# Side-chain requirements of a minibinder for a PTS EIIB domain

The target is a PTS EIIB type-2 domain-containing protein from Bacillota, and the sequence used here may be a single domain of it.

Target sequence: MLKFVTVCGAGVGSSMMLRLYTQQILDSEQIDGTVEASDISSVSPNDYDVIITTSDFAERLRTNNNHIIRIDNMMDKEFLKSEILRVKNELGE

Starting design, a helical minibinder of 91 residues: SRRERFDRLTDRLEARLESAGAPEEVRENFRATRDYFREEGVDAERQLERARRDYRTGGSEDARRAGRNFLEFFRVNFQKDPEEFLEELRQ

This is the structural model for those sequences.
């Protein structure tokens, strides 16, 4: 089971939009995972397998044990889906 | 309460979409977003005010972009101009 977190710098509202879209993609692609929304000041990046965030925060959140998905246009669900599938394949090995 | 006002307004808006014959996809998106806000306890007034402030006066490009994206998300999924939504919510 994969643990996702969405993190945006403009407040929790933006990360909640990404959480909603991410959950929809997990459900439609039948991926076994959970998704949480957090902000940059409170997130614990080591608690998650995949972090979905913006370019400004990606390198601050990178660890040896996680994958980063960078998304700056939150309305681009096709891009988000392709990135989720890419990371799932990398982790499913 | 603010939660009760949000619930009543979004019930009224959903009924308006149905009576206006809005496409099923539009009505489904509205309900999914409404239910998400209700279940998560999202304070729509606070979030819309934050997004507006970030879009208009944000100190970074990231903040302005995030504010714009939230306002656009809201308009698309609630089928309502954010400023009009705030005005009606406060009535």
């Amino acid at each position: 089971m994969l643990k996702f977190v969405t993190v945006c710098g403009a407040g929790v509202g933006s990360s909640m939009m990404l959480r909603l879209y991410t959950q929809q993609i997990l459900d439609s692609e039948q991926i076994d995972g959970t998704v949480e929304a957090s902000d940059i000041s409170s997130v614990s990046p080591n608690d998650y397998d995949v972090i979905i965030t913006t370019s400004d925060f990606a390198e601050r959140l990178r660890t040896n044990n996680n994958h980063i998905i960078r998304i700056d246009n939150m309305m681009d669900k096709e891009f988000l889906k392709s990135e989720i599938l890419r990371v799932k394949n990398e982790l499913g090995e | 309460s603010r939660r009760e006002r949000f619930d009543r307004l979004t019930d009224r808006l959903e009924a308006r979409l149905e009576s206006a014959g809005a496409p099923e996809e539009v009505r489904e998106n509205f309900r999914a977003t409404r239910d998400y806000f209700r279940e998560e306890g999202v304070d729509a007034e606070r979030q819309l005010e934050r997004a507006r402030r970030d879009y208009r006066t944000g100190g970074s490009e990231d903040a302005r972009r995030a504010g714009r994206n939230f306002l656009e998300f809201f308009r698309v999924n609630f089928q309502k101009d954010p400023e009009e939504f705030l005005e009606e919510l406060r009535q």

The site on the target runs from Cys8, on a strand, through a glycine-rich loop (Gly9 to Gly13) into a helix bearing Ser14, Met16, Met17, Arg19, Leu20, Tyr21 and Gln24. Neighbouring loops contribute Thr54, Asp56, Phe57 and the stretch from Asp72 to Met75.

All structures and binding outcomes below are computed predictions, and none has been measured. Each variant is made from the running best, initially the starting design, and compared with it. Edits always refer to binder residues.

## 1. Ala66Glu

Ala66Glu, in helix 4, is predicted to improve binding and becomes the running best. The starting design cannot be placed reliably on the target, whereas this variant can, with Glu66 lightly brushing the target's Cys8, Gly9, Ala10, Ser14 and Phe57. Glycine-rich loops at the start of a helix often accommodate anions, so a carboxylate may suit this spot, although such faint contacts do not establish the reason.

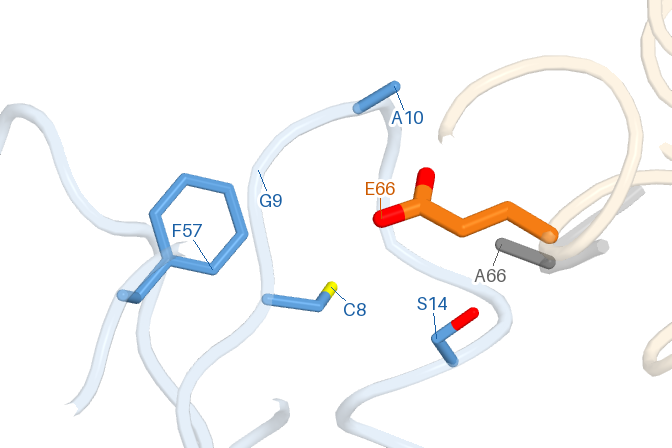
Ala66Glu, with the old side chain in gray, the new one in orange, and target residues Cys8, Gly9, Ala10, Ser14 and Phe57 in blue. The close-ups each come from a single predicted structure, whose polar contacts are dashed; the text goes by what most predictions agree on, which may be fewer bonds.

## 2. Glu72Asp

Glu72Asp, also in helix 4, leaves predicted binding about the same and is not kept. Either acid rests against target Met75. Elsewhere, binder Asn29 gains a hydrogen bond to target Gln24 and binder Phe70 meets target Val12, while binder Glu40 loses its salt bridge with target Arg19. These shifts may offset one another.

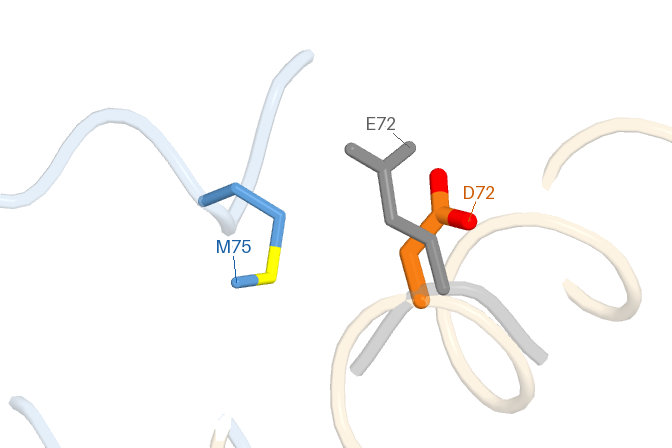
Glu72Asp beside target Met75.

## 3. Tyr36Phe

In helix 2, Tyr36Phe is neutral by the score, so tyrosine stays. Tyr36 lies against the target's Met16 and Arg19, and Phe36 against Met16 and Leu20; binder Asp62 also loses contact with target Asp56. The hydroxyl appears dispensable as long as a ring still covers Met16.

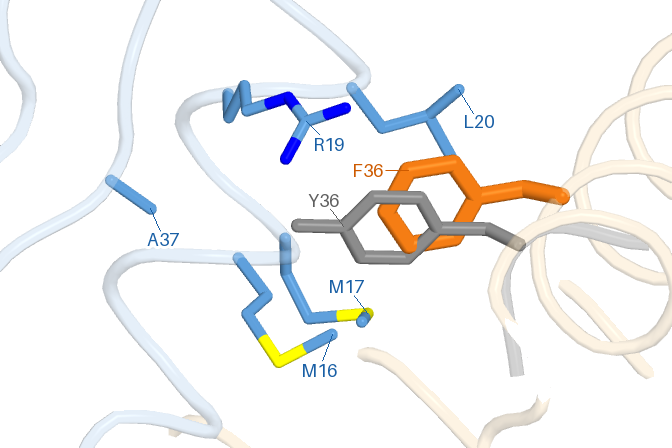
Tyr36Phe with target residues including Met16, Met17, Arg19 and Leu20.

## 4. Arg65Glu/Glu66Met

The helix 4 pair Arg65Glu/Glu66Met is expected to reduce affinity greatly and is discarded. In the running best, Arg65 forms a salt bridge with target Asp56 and Glu66 sits by the glycine-rich loop; the variant has no dependable bound arrangement. An acid facing Asp56 could be repelled, and methionine lacks the carboxylate that the loop may favor, but the two effects cannot be separated.

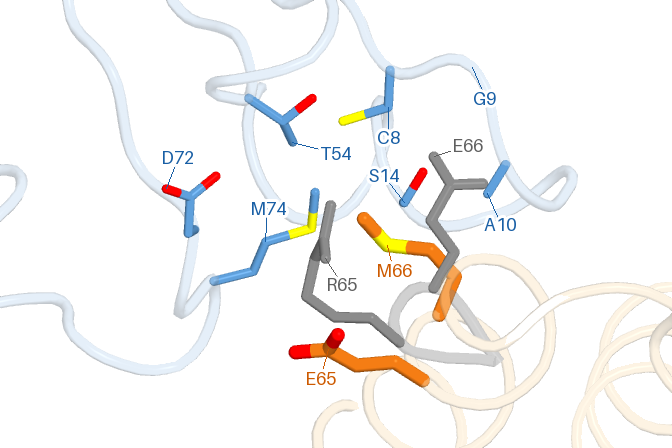
Arg65Glu/Glu66Met with target Cys8, Gly9, Ala10, Ser14, Thr54, Asp72 and Met74.

## 5. Ala32Glu

With Ala32Glu in helix 2, the design is predicted to bind more tightly, and the edit is carried forward. Alanine only grazes the target's Leu20 and Gln24, whereas glutamate lies along Gln24 and hydrogen-bonds to it. The gain plausibly comes from a side chain long and polar enough to engage that amide.

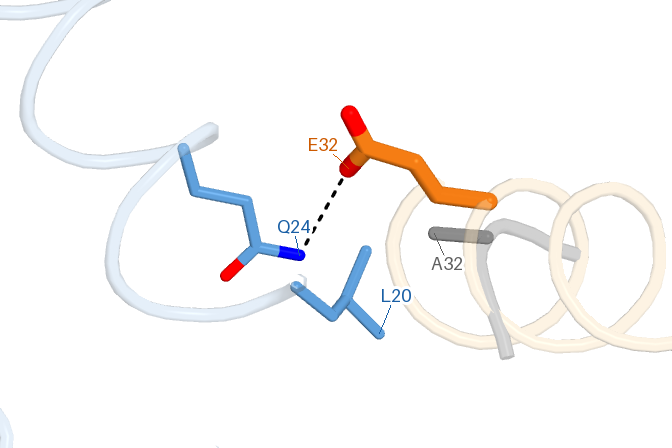
Ala32Glu next to target Leu20 and Gln24.

## 6. Phe73Ile

Phe73Ile, in helix 4, is far inferior by the score and is not retained. Phe73 nestles among the target's Met17, Leu20, Tyr21 and Met75, and with isoleucine the binder's placement becomes uncertain. Hydrophobic character alone seems insufficient: a smaller, branched side chain probably cannot span the space between the target's helix and its methionine-bearing loop as the ring does.

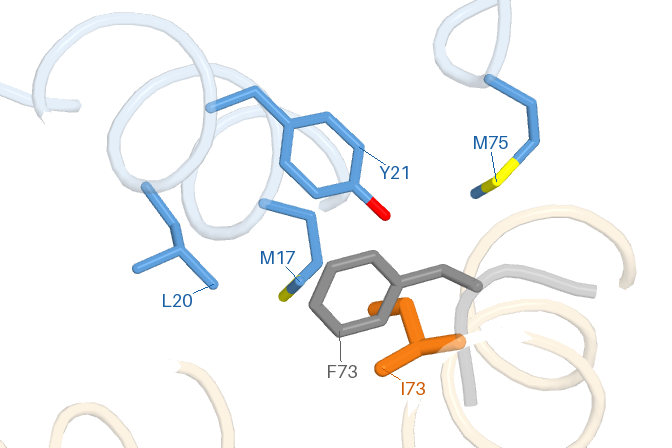
Phe73Ile among target Met17, Leu20, Tyr21 and Met75.

## 7. Tyr36Val/Val42Glu

Tyr36Val/Val42Glu is predicted to impair binding, and the running best stands. Tyr36 hydrogen-bonds to the backbone of target Met16 and covers Met16, Arg19 and Leu20, while valine retains only the packing against Met16 and Leu20. In a binder loop, Val42 skims Met16, but Glu42 finds no lasting partner. Binder Asp62 also parts from target Asp56. Loss of the ring is a plausible cause, though either edit could contribute.

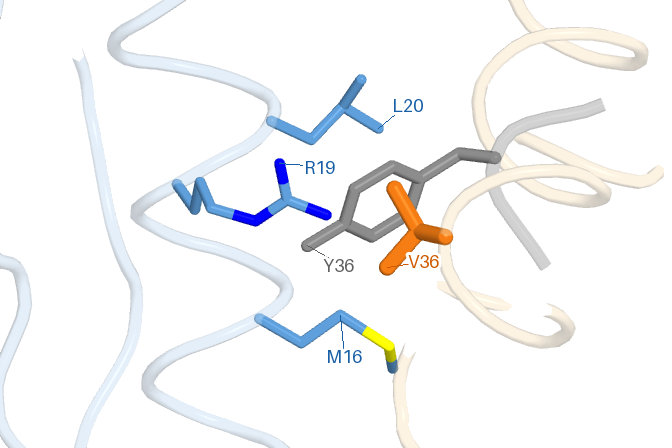
The Tyr36Val edit with target Met16, Arg19 and Leu20.

## 8. Tyr36Asp

The Tyr36Asp variant is predicted to bind more weakly and is set aside. Aspartate forms a salt bridge with target Arg19, but gives up tyrosine's backbone hydrogen bond and its packing across Met16, Arg19 and Leu20. Binder Glu40 and Asn69 also stop packing against target Met16 and Met74, respectively. Taken with the phenylalanine and valine variants, this suggests that broad aromatic coverage is worth more here than an added charge pair.

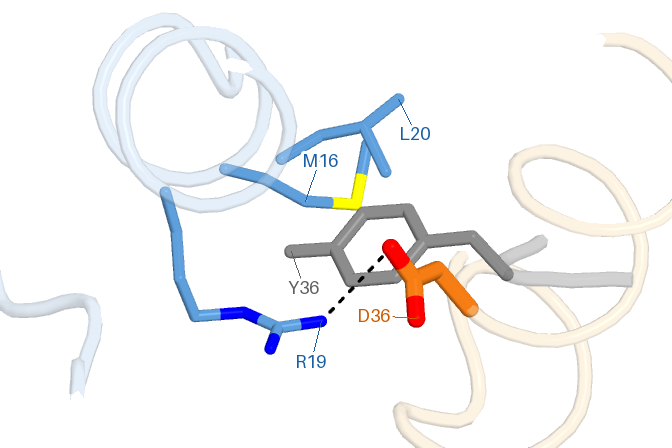
Tyr36Asp facing target Met16, Arg19 and Leu20.

## 9. Glu32Arg/Phe73Asp

Together, Glu32Arg/Phe73Asp are expected to reduce affinity sharply, and neither is adopted. No reliable complex emerges, whereas in the running best Glu32 hydrogen-bonds to target Gln24 and Phe73 sits among target Met17, Leu20, Tyr21 and Met75. Placing a charge in that nonpolar patch is probably costly, but the share owed to the charge reversal at position 32 is unknown.

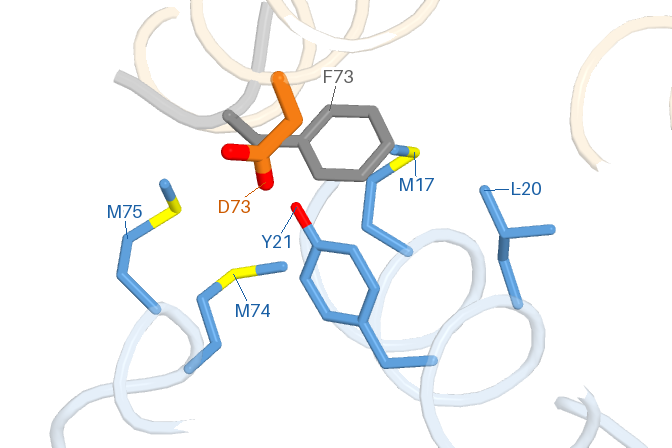
The Phe73Asp edit with target Met17, Leu20, Tyr21, Met74 and Met75.

## 10. Glu72Leu

Glu72Leu is predicted to impair binding severely, so glutamate remains. Glu72 makes only glancing contact with target Met75 in the running best, yet with leucine the binder has no well-defined position on the target. The contacts do not explain so large an effect. Since aspartate is tolerated, the position may need an acidic, or at least polar, side chain.

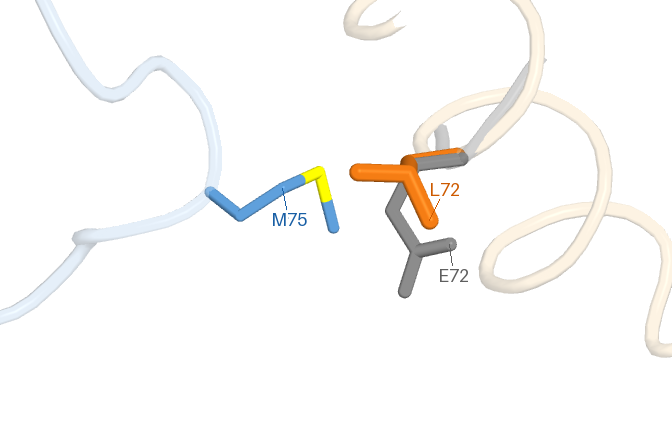
Glu72Leu beside target Met75.

## 11. Phe70Ile

Phe70Ile, in helix 4, is expected to enhance affinity greatly, giving a new running best. Phenylalanine contacts the target's Gly13 and Met17, while isoleucine contacts Ser14 and Met17. Binder Gln47 now reaches Met17 as well, and binder Glu66 exchanges a hydrogen bond to the backbone of target Gly9 for one to Ser14. The more compact side chain may let the binder settle better against the start of the target helix.

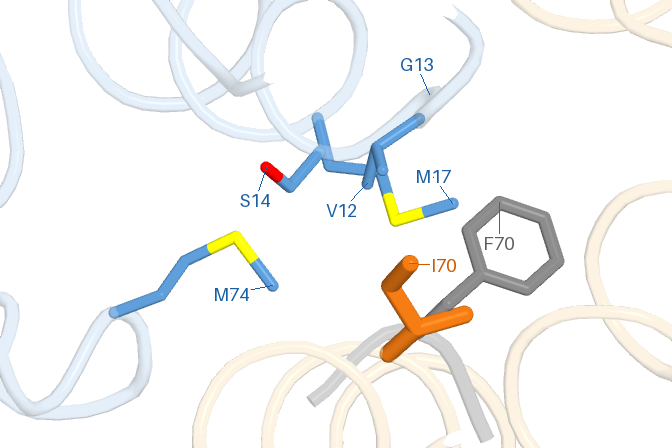
Phe70Ile with target Val12, Gly13, Ser14, Met17 and Met74.

## 12. Arg50Ser

Predicted binding is essentially unchanged by Arg50Ser in helix 3, and the edit is not carried forward. Arginine hydrogen-bonds to the backbone of target Gly11 and lies over Gly11 and Val12, whereas serine makes no persistent contact. Binder Glu66 gains a hydrogen bond to target Thr54. Either this compensates, or the arginine's contacts contribute little.

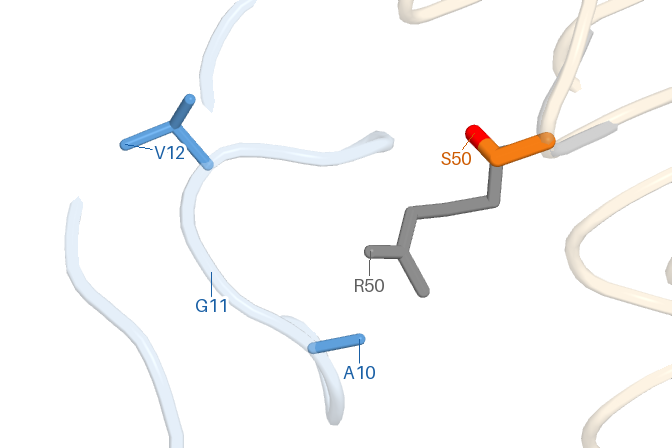
Arg50Ser near target Ala10, Gly11 and Val12.

## 13. Asn77Glu

Asn77Glu, in helix 4, is level with the running best by the score and does not replace it. Both side chains hydrogen-bond to target Tyr21 and rest against it. Amide and carboxylate can each accept a hydrogen bond, which may be why the extra length and charge make little difference.

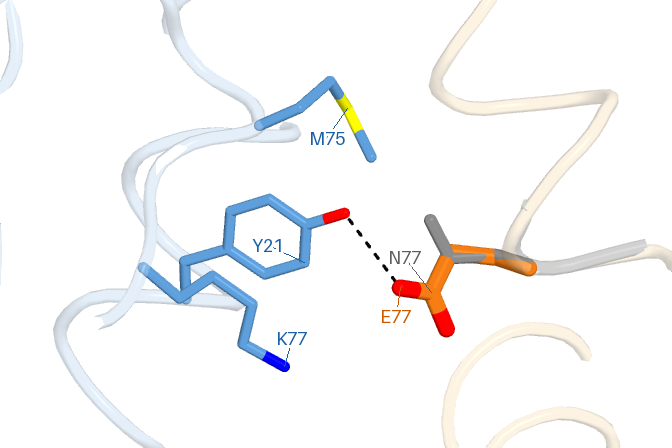
Asn77Glu with target Tyr21, Met75 and Lys77.

## 14. Ile70Ser

Ile70Ser is expected to reduce affinity and is rejected. Serine keeps isoleucine's contact with target Met17 but not that with Ser14. Binder Gln47 also leaves Met17, while binder Phe74 comes into contact with it. Although phenylalanine seems too bulky at position 70, a small polar residue probably leaves the space underfilled.

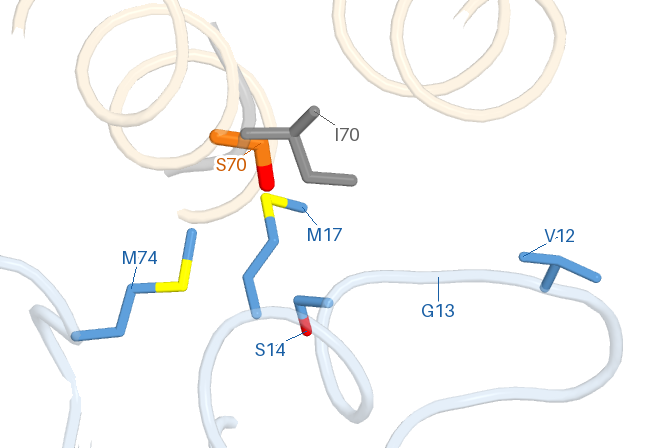
Ile70Ser with target Val12, Gly13, Ser14, Met17 and Met74.

## 15. Ile70Val

The Ile70Val variant is predicted to bind about as tightly as the running best, which keeps its isoleucine. Valine preserves the packing against target Ser14 and Met17. Both residues are nonpolar and beta-branched, so the variants at this position point to a preference for a compact aliphatic group, with some latitude in length.

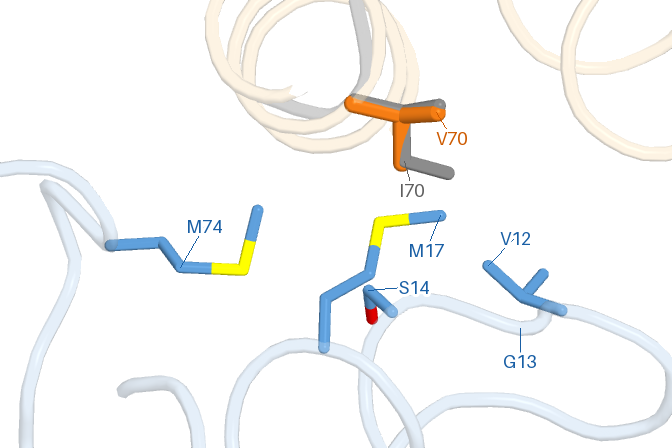
Ile70Val with target Val12, Gly13, Ser14, Met17 and Met74.

## 16. Phe73Val

With Phe73Val, the design is predicted to bind far more weakly, and the edit is dropped. Phe73 at this stage touches the target's Met17, Tyr21, Met74 and Met75, of which valine reaches only Met17. The losses extend to helix 2, where binder Glu32, Thr33 and Glu40 no longer pack against target Gln24, Leu20 and Met16, respectively. In keeping with the isoleucine result, the ring appears to anchor the wider interface.

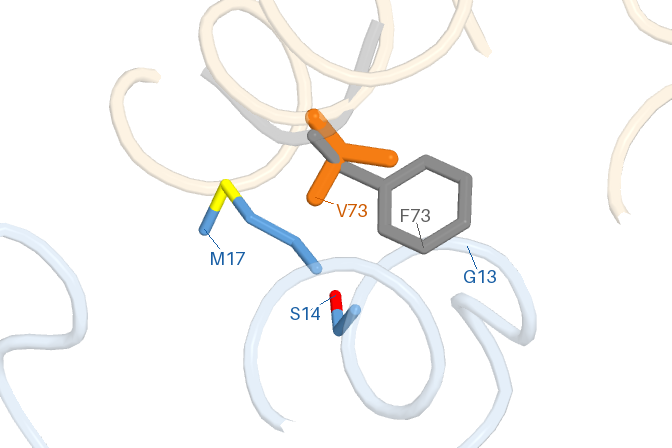
Phe73Val with target Gly13, Ser14 and Met17, the old binder superimposed on the new pose.

## 17. Asn29Ser/Asp62Tyr

Asn29Ser/Asp62Tyr is superior by the score, and both edits enter the running best. In helix 4, Asp62 lies against target Asp56, bringing like charges together. Tyr62 instead hydrogen-bonds to the backbone of target Gly9 and spreads over Gly9, Val12, Thr54, Asp56 and Phe57. In helix 2, Asn29 only just reaches target Gln24 and Ser29 has no stable contact, while binder Glu32 loses its packing against Gln24. Relief of repulsion and broader packing at position 62 offer a reasonable explanation, but neither edit is tested alone.

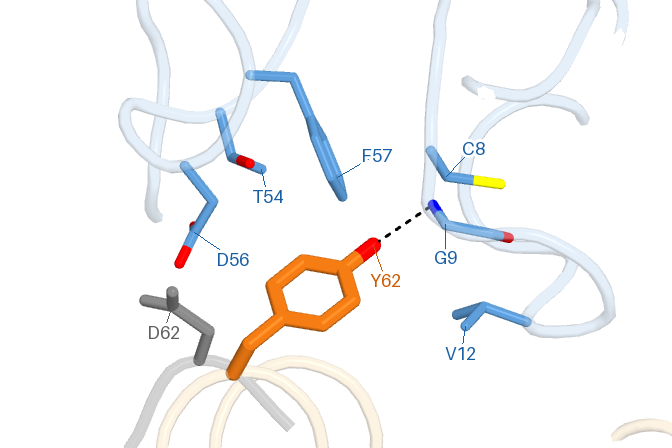
The Asp62Tyr edit with target Cys8, Gly9, Val12, Thr54, Asp56 and Phe57.

## 18. Arg50Asp

Arg50Asp has no appreciable effect on expected affinity, and arginine is retained. Aspartate loses the backbone hydrogen bond to target Gly11 and the packing against Gly11 and Val12, with nothing lasting in their place. Since serine and a reversed charge are both tolerated, position 50 seems to touch the target without contributing much.

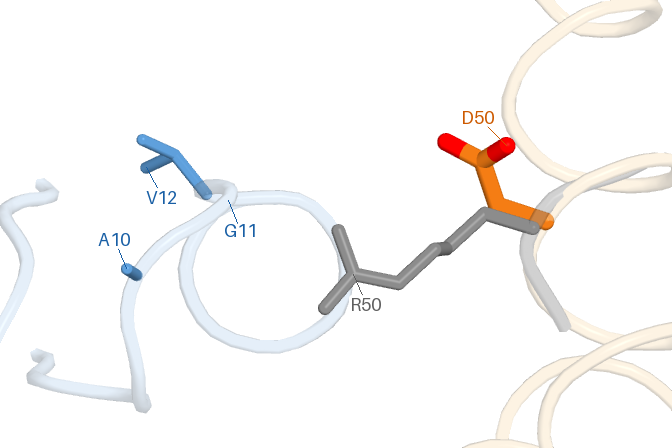
Arg50Asp near target Ala10, Gly11 and Val12.

## 19. Glu40Asp

Glu40Asp, in helix 2, is predicted to impair binding greatly and is not kept. Glu40 lies against target Met16 and forms a salt bridge with Arg19, whereas aspartate sustains neither interaction. Binder Thr33 and Gln47 also lose touch with target Leu20 and Gly13, respectively. Because the charge is unchanged, the likely cause is the reach lost with a single methylene group.

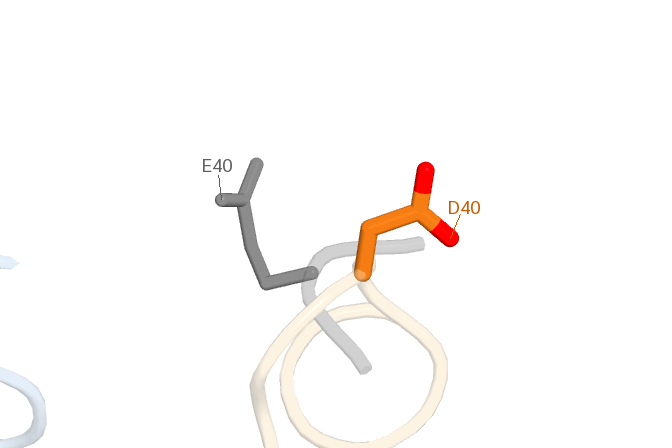
Glu40Asp with the old binder superimposed on the new pose and no target residue near enough to be drawn.

## The final design

The best design overall is variant 17, which carries Asn29Ser/Ala32Glu/Asp62Tyr/Ala66Glu/Phe70Ile relative to the start. It is predicted to bind far more tightly than the starting design, and its interface is modelled with confidence.

Final sequence: SRRERFDRLTDRLEARLESAGAPEEVRESFRETRDYFREEGVDAERQLERARRDYRTGGSEYARREGRNILEFFRVNFQKDPEEFLEELRQ

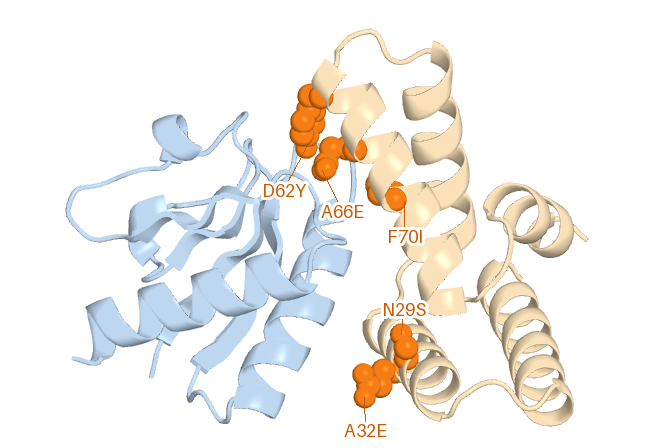
The whole final complex, with the target in pale blue, the binder in pale orange and the side chains that differ from the start as orange spheres.

## What the target wants from a binder

The predictions favor an interface built mainly on binder helix 4, with nonpolar side chains of well-matched size. Position 73 calls for an aromatic ring among the target's Met17, Tyr21, Met74 and Met75, and position 70 for isoleucine or valine against Ser14 and Met17. Glutamate is favored over alanine at position 66, where it hydrogen-bonds to target Ser14. Tyr62 over the target's loops and Arg65 paired with its Asp56 and Asp72 also appear suitable, although the evidence for each comes from paired edits.

On helix 2, the predictions favor glutamate at position 32 to reach target Gln24, an aromatic ring at 36 to cover Met16 and Leu20, and glutamate at 40 to reach Met16 and Arg19. There is more freedom elsewhere in the binder: position 50 accepts arginine, serine or aspartate, position 77 asparagine or glutamate, and position 72 either acid.

The models disfavor smaller aliphatic residues at binder position 73, phenylalanine or serine at 70, aspartate at 36 or 40, and leucine at 72. Acids facing target Asp56 are probably best avoided as well. Across these variants, predicted binding depends on the shape and reach of a side chain as well as on its chemical class.